Side-chain swaps in a nanobody designed against a DUF2959 domain-containing protein

The target is a DUF2959 domain-containing protein from the PVC group.

Target sequence: MNTWMKTGGLAVVLAAACGCSTMYYSAMEKMGQEKRDILVKRVGKARDAQQETQVVFKDALEQFGSVVRYDGGNLQTQYDKLSAELERCEARAEAVHSRIADVDRVARDLFKEWAAEARQFQNADFRRDSEAKLRETRKNYDRMLSAMQNAEAKIDPVLSVFRDQVLYLKHNLNARALASLQDESAKIEMDVNRLIQDLSAAIAEADQFIQTMVQ

Starting nanobody, numbered sequentially rather than by an antibody scheme: QVQLVESGGGLVQAGGSLRLSCAASGLDLYFYNVGWFRQAPGKEREFVAAIGLMGRTEYADSVKGRFTISRDNSKNTQYLQMNSLKPEDTAVYYCAAGTDVGLRSVSDYDYWGQGTQVTVSS

Nothing here rests on measurement; all structures and outcomes are computed predictions.

The first variant carries p.Met54Val in CDR2 and is predicted to bind far more weakly than the template, meaning the best design so far. Binder Met54 lies against target Leu61, Phe64, Gly65, Ser185 and Glu189 and forms a backbone hydrogen bond with target Arg69. With valine, no reliable complex is obtained. A short, branched side chain probably cannot reach into this partly hydrophobic helical surface as flexible methionine does.

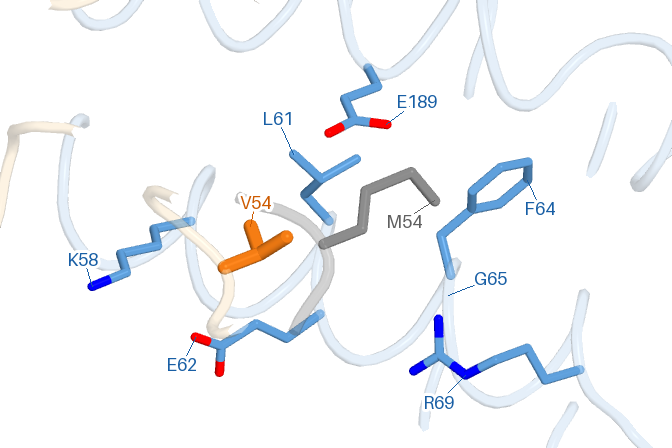
The p.Met54Val swap near target Leu61, Phe64 and Gly65, with the old side chain in gray, the new one in orange and target residues in blue. Throughout, dashed lines are the polar contacts of just the one model drawn; the description keeps to bonds found in a majority of the models.

Relative to the template, p.Leu53Glu in CDR2 is predicted to strongly disfavor complex formation. Binder Leu53 rests against target Lys58 and Asn193, whereas the glutamate variant cannot be placed with confidence. The cost of burying a carboxylate may outweigh any attraction to the lysine.

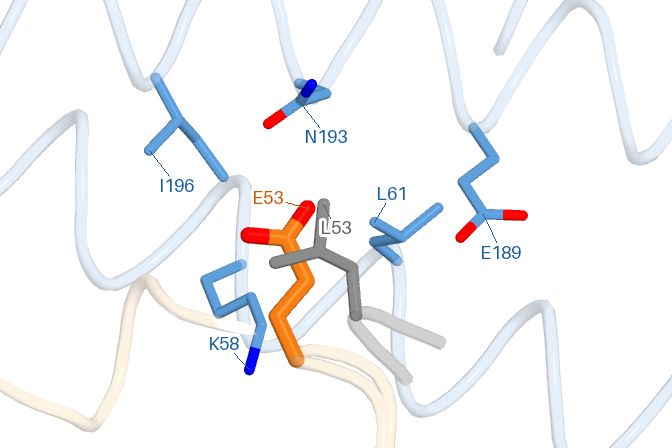
The p.Leu53Glu variant laid onto the earlier design's pose, with target Lys58, Glu189 and Asn193.

Taken on its own, p.Phe31Asn in CDR1 appears in the model to disfavor binding severely. The ring of binder Phe31 contacts target Gln54, Val55, Lys58 and Ile196. Asparagine yields no dependable binding geometry, plausibly because a small polar amide is a poor cover for the valine and isoleucine.

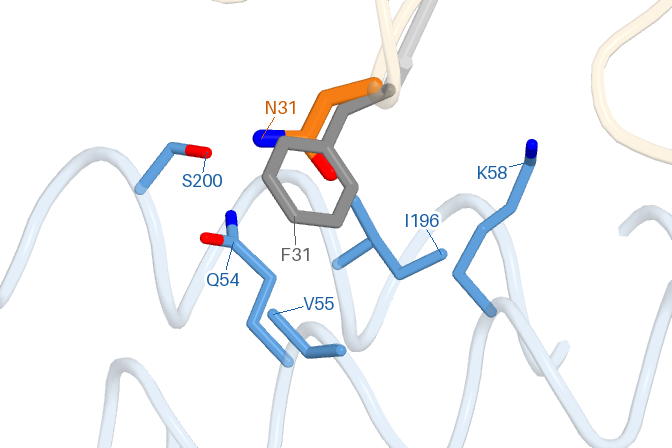
The p.Phe31Asn variant superimposed on the earlier design's pose, with target Gln54, Val55, Lys58 and Ile196.

In this binder, p.Tyr30Phe in CDR1 greatly reduces predicted binding. Binder Tyr30 lies along target Lys58 and Glu62, with a backbone hydrogen bond to Lys58 and a further hydrogen bond to target Asp59. The variant's placement is uncertain, but since phenylalanine lacks only the hydroxyl, the bond to Asp59 is the likely loss.

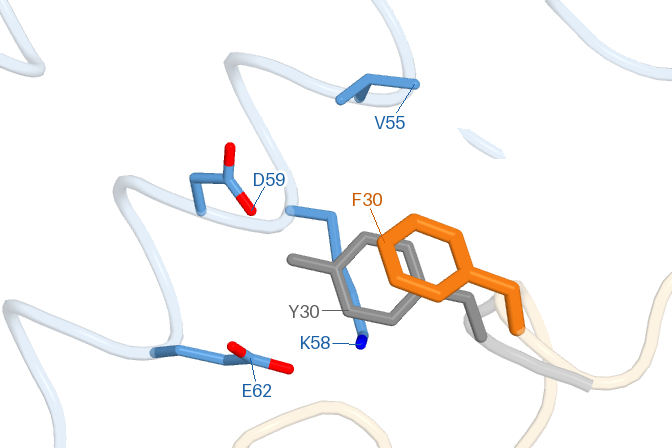
The p.Tyr30Phe swap beside target Lys58, Asp59 and Glu62.

Once p.Phe31Arg is introduced in CDR1, the nanobody is expected to become a much weaker binder. No trustworthy arrangement replaces the packing of the ring against target Val55, Ile196 and their neighbors. Arginine is large and asparagine small, so their shared result suggests that this site needs a nonpolar or aromatic face as well as bulk.

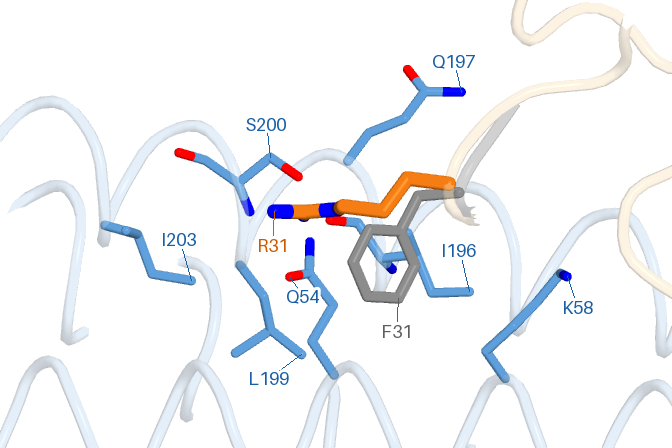
The p.Phe31Arg variant laid onto the earlier design's pose, with target Gln54, Lys58 and Ile196.

If p.Tyr30Leu in CDR1 is tested, it is predicted to come out far behind the template. Leucine offers neither the ring that lies along target Lys58 nor a hydrogen-bonding group for target Asp59, and no well-defined complex emerges. Hydrophobicity alone seems insufficient here, and the starting design remains the template.

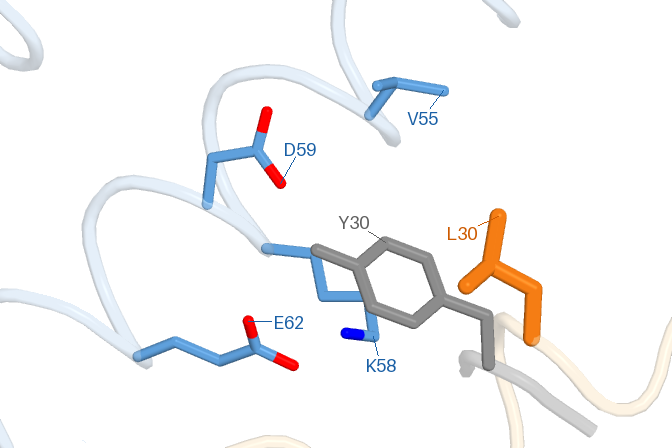
The p.Tyr30Leu swap beside target Val55, Lys58, Asp59 and Glu62.

The next variant carries p.Asp100Asn in CDR3 and is predicted to bind more strongly than the template. Neither residue makes a persistent contact with the target, so direct contacts do not explain the gain. Removing a negative charge might alter the loop's conformation or ease the approach to a site that includes target Asp59, Glu62 and Glu189. The swap is kept, and this variant becomes the template.

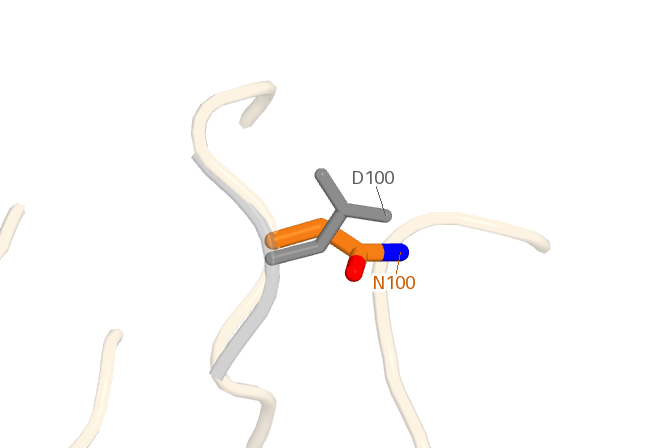
The p.Asp100Asn swap, with no target residue close enough to be drawn.

Relative to the new template, p.Phe31Tyr in CDR1 seems to leave modelled complex formation about the same. Tyrosine preserves the contacts with target Gln54, Val55, Lys58 and Ile196, and a backbone hydrogen bond with target Gln197 appears without clear benefit. This supports the inference that the aromatic ring is what matters. The template retains Phe31.

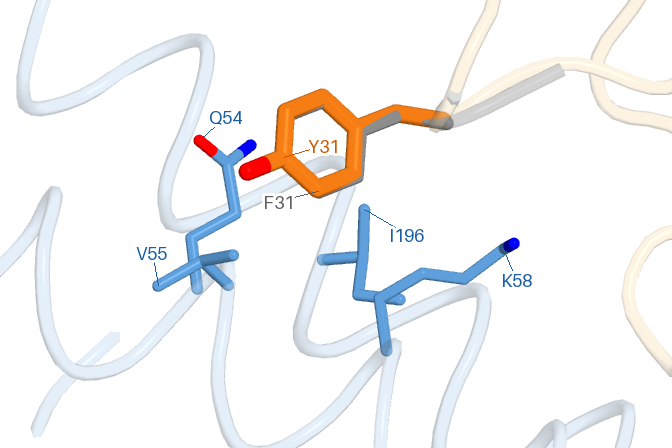
The p.Phe31Tyr swap among target Gln54, Val55, Lys58 and Ile196.

Taken on its own, p.Asn33Arg in CDR1 is computed to be roughly binding-neutral. Binder Asn33 only grazes target Glu189, and arginine makes no lasting target contact despite its complementary charge. An acidic residue nearby evidently does not guarantee a salt bridge. The swap is not carried forward.

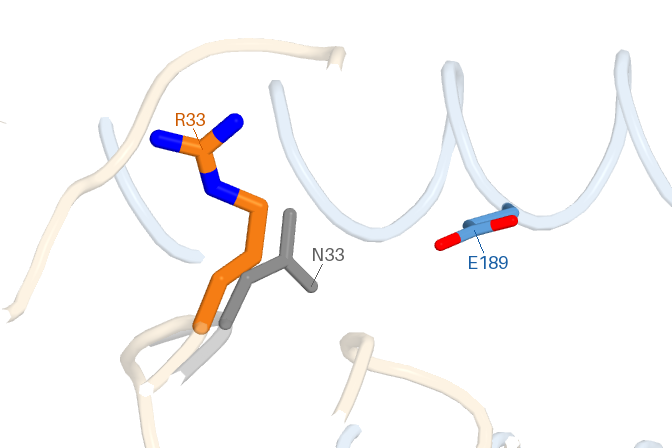
The p.Asn33Arg swap with target Glu189.

In this binder, p.Tyr32Trp in CDR1 reduces predicted binding. Binder Tyr32 has only marginal contact with target Gln197, and tryptophan has no consistent partner on the target. So small a change in contact hardly explains the result, although the larger ring might disturb the adjacent binder residues Tyr30 and Phe31.

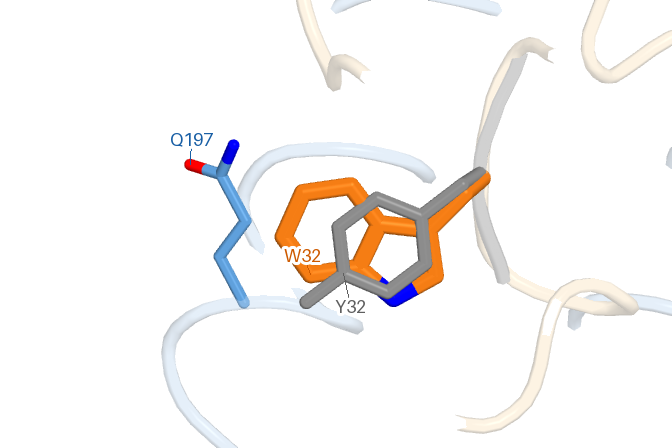
The p.Tyr32Trp swap with target Gln197.

Once p.Met54Val is introduced into the template carrying Asn100, the nanobody becomes a far weaker binder in the prediction. As before, the fit of methionine against target Leu61, Phe64 and Gly65 gives way to a complex that cannot be modelled reliably. The gain in CDR3 apparently does not relieve the need for a long side chain at this CDR2 position.

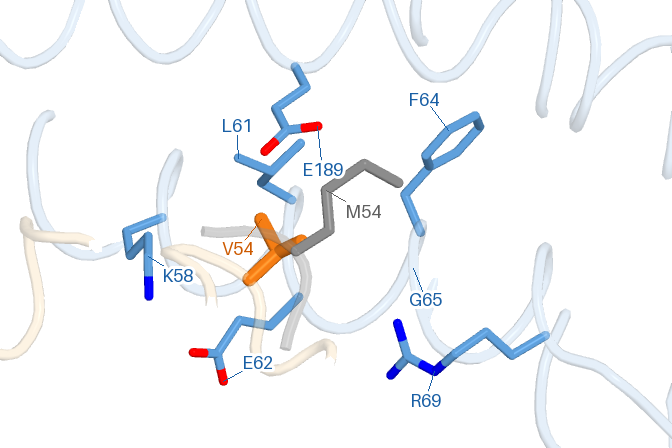
The p.Met54Val variant superimposed on the earlier design's pose, with target Leu61, Phe64, Gly65 and Glu189.

If p.Tyr30Asn is tested, it is expected to fall far behind the template. Asparagine still contacts target Lys58 and hydrogen-bonds to it, but the bond to target Asp59 disappears. The losses extend beyond CDR1: binder Leu53 parts from target Glu189, binder Met54 parts from target Ser185, and the template's salt bridge from framework Arg71 to target Glu62 breaks. Tyr30 may therefore help to seat the whole binding face.

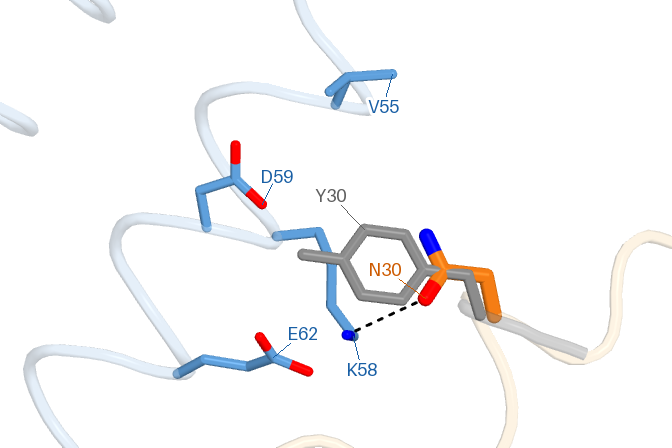
The p.Tyr30Asn swap beside target Lys58, Asp59 and Glu62.

The next variant carries p.Leu53Tyr in CDR2 and is predicted to bind much more weakly than the template. Binder Leu53 here fits among target Lys58, Glu189 and Asn193, while the tyrosine variant has no credible docked position. Together with the glutamate result, this suggests a space suited to a moderately sized nonpolar side chain.

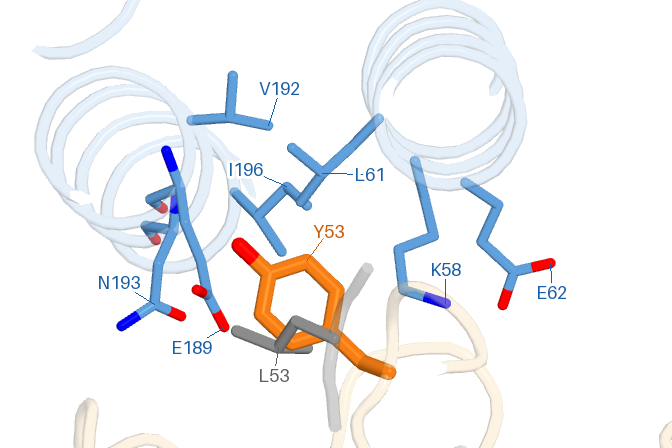
The p.Leu53Tyr variant laid onto the earlier design's pose, with target Lys58, Leu61, Glu189 and Asn193.

Relative to the template, p.Tyr30Arg is predicted to disfavor complex formation. Arginine merely brushes target Val55 and Lys58, without the tyrosine's hydrogen bonds to Lys58 and Asp59. Binder Leu53 also loses its packing against target Lys58 and Glu189, and binder Arg71 its salt bridge to target Glu62. Repulsion from Lys58 may contribute, but the contacts do not explain why the penalty is milder than with asparagine.

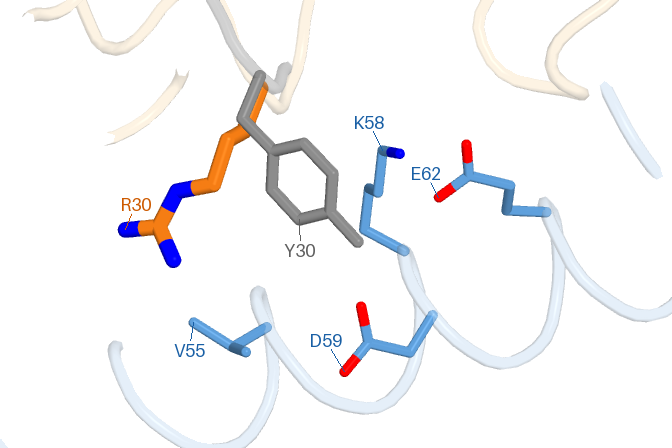
The p.Tyr30Arg swap beside target Val55, Lys58 and Asp59.

Taken on its own in the Asn100 template, p.Tyr30Phe appears to disfavor predicted binding strongly. Phenylalanine keeps both the packing and the backbone hydrogen bond with target Lys58, but cannot bond to target Asp59. Binder Met54 also loses contact with target Ser185, and the salt bridge between binder Arg71 and target Glu62 is gone. Because the ring is retained, this variant points to the hydroxyl as an important anchor.

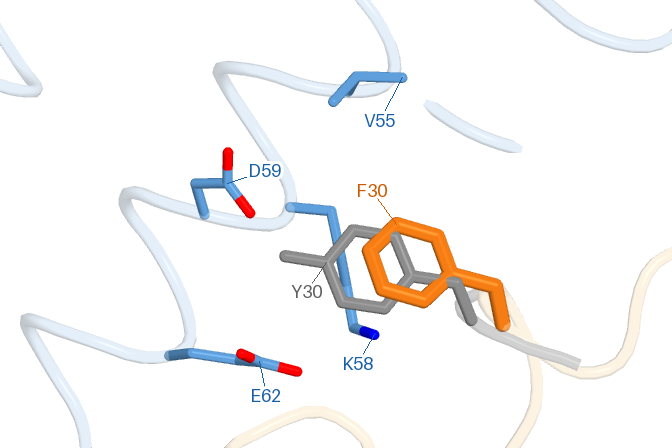
The p.Tyr30Phe swap with target Val55, Lys58, Asp59 and Glu62.

In this binder, p.Arg56Gly in CDR2 boosts predicted binding. Binder Arg56 makes only glancing contact with target Arg69, and the same is true of glycine. The gain may come from removing a positive charge near another, or from the backbone freedom that glycine gives the loop; the contacts do not distinguish these explanations. This variant, carrying both Gly56 and Asn100, becomes the template.

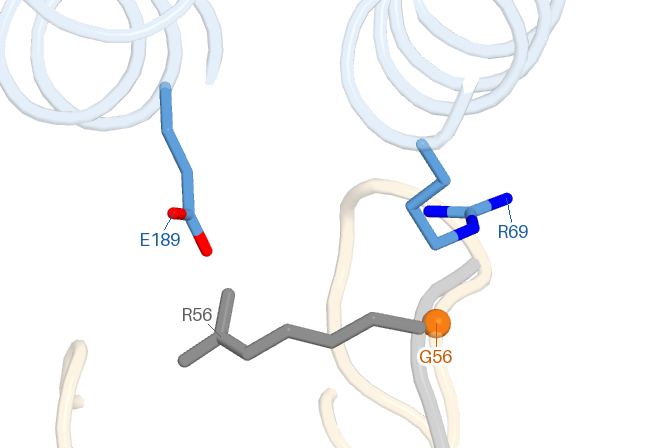
The p.Arg56Gly swap with target Arg69 and Glu189.

Once p.Tyr30His is introduced, the nanobody is expected to become a weaker binder. Histidine maintains the packing and backbone hydrogen bond with target Lys58, but loses the contact with target Glu62 and the bond to target Asp59. Binder Leu53 also loses a backbone hydrogen bond with Lys58. Although histidine is both aromatic and polar, it is probably too short to stand in for tyrosine, and the swap is not kept.

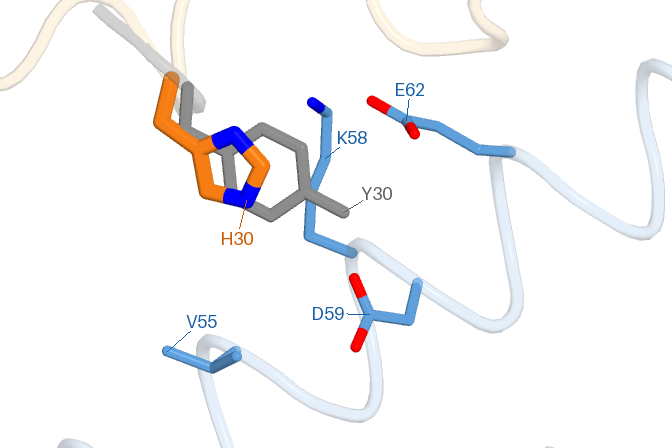
The p.Tyr30His swap beside target Lys58, Asp59 and Glu62.

The best design overall combines p.Arg56Gly and p.Asp100Asn. It is predicted to bind far better than the starting nanobody, although confidence in its modelled interface is only moderate.

Final sequence: QVQLVESGGGLVQAGGSLRLSCAASGLDLYFYNVGWFRQAPGKEREFVAAIGLMGGTEYADSVKGRFTISRDNSKNTQYLQMNSLKPEDTAVYYCAAGTNVGLRSVSDYDYWGQGTQVTVSS

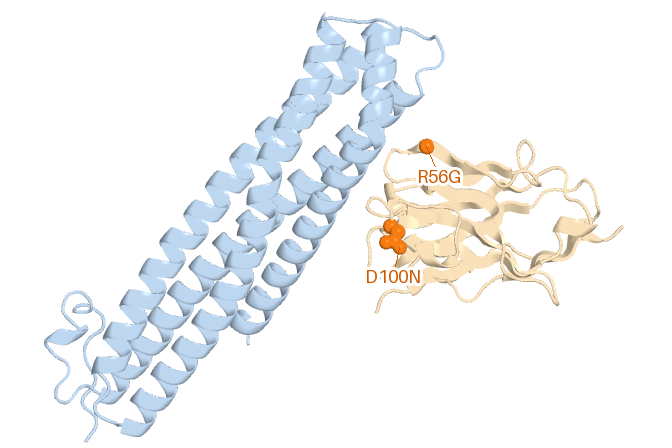
The final complex, with the target in pale blue, the binder in pale orange and the changes p.Arg56Gly and p.Asp100Asn as orange spheres.

The predictions favor a binder that engages the target's helices through positions 30, 31, 53 and 54. Position 30 calls for tyrosine, which lies along target Lys58 and hydrogen-bonds to Asp59; phenylalanine, leucine, asparagine, arginine and histidine all fall short. Position 31 suits an aromatic ring, either phenylalanine or tyrosine, over target Val55 and Ile196. Position 53 favors a compact nonpolar leucine against target Lys58 and Asn193, and position 54 a long, flexible methionine against target Leu61, Phe64, Gly65 and Val68. Binder Arg71 adds a salt bridge to target Glu62, and binder Thr99 a backbone hydrogen bond to target Asn193 and contact with Gln197, though no variant probes either position.

The predictions argue against small polar or charged residues at binder position 31, acidic or bulky ones at 53, short branched ones at 54 and tryptophan at 32. They favor leaving the central side chains intact and replacing charged residues at two peripheral positions, with glycine at 56 and asparagine at 100.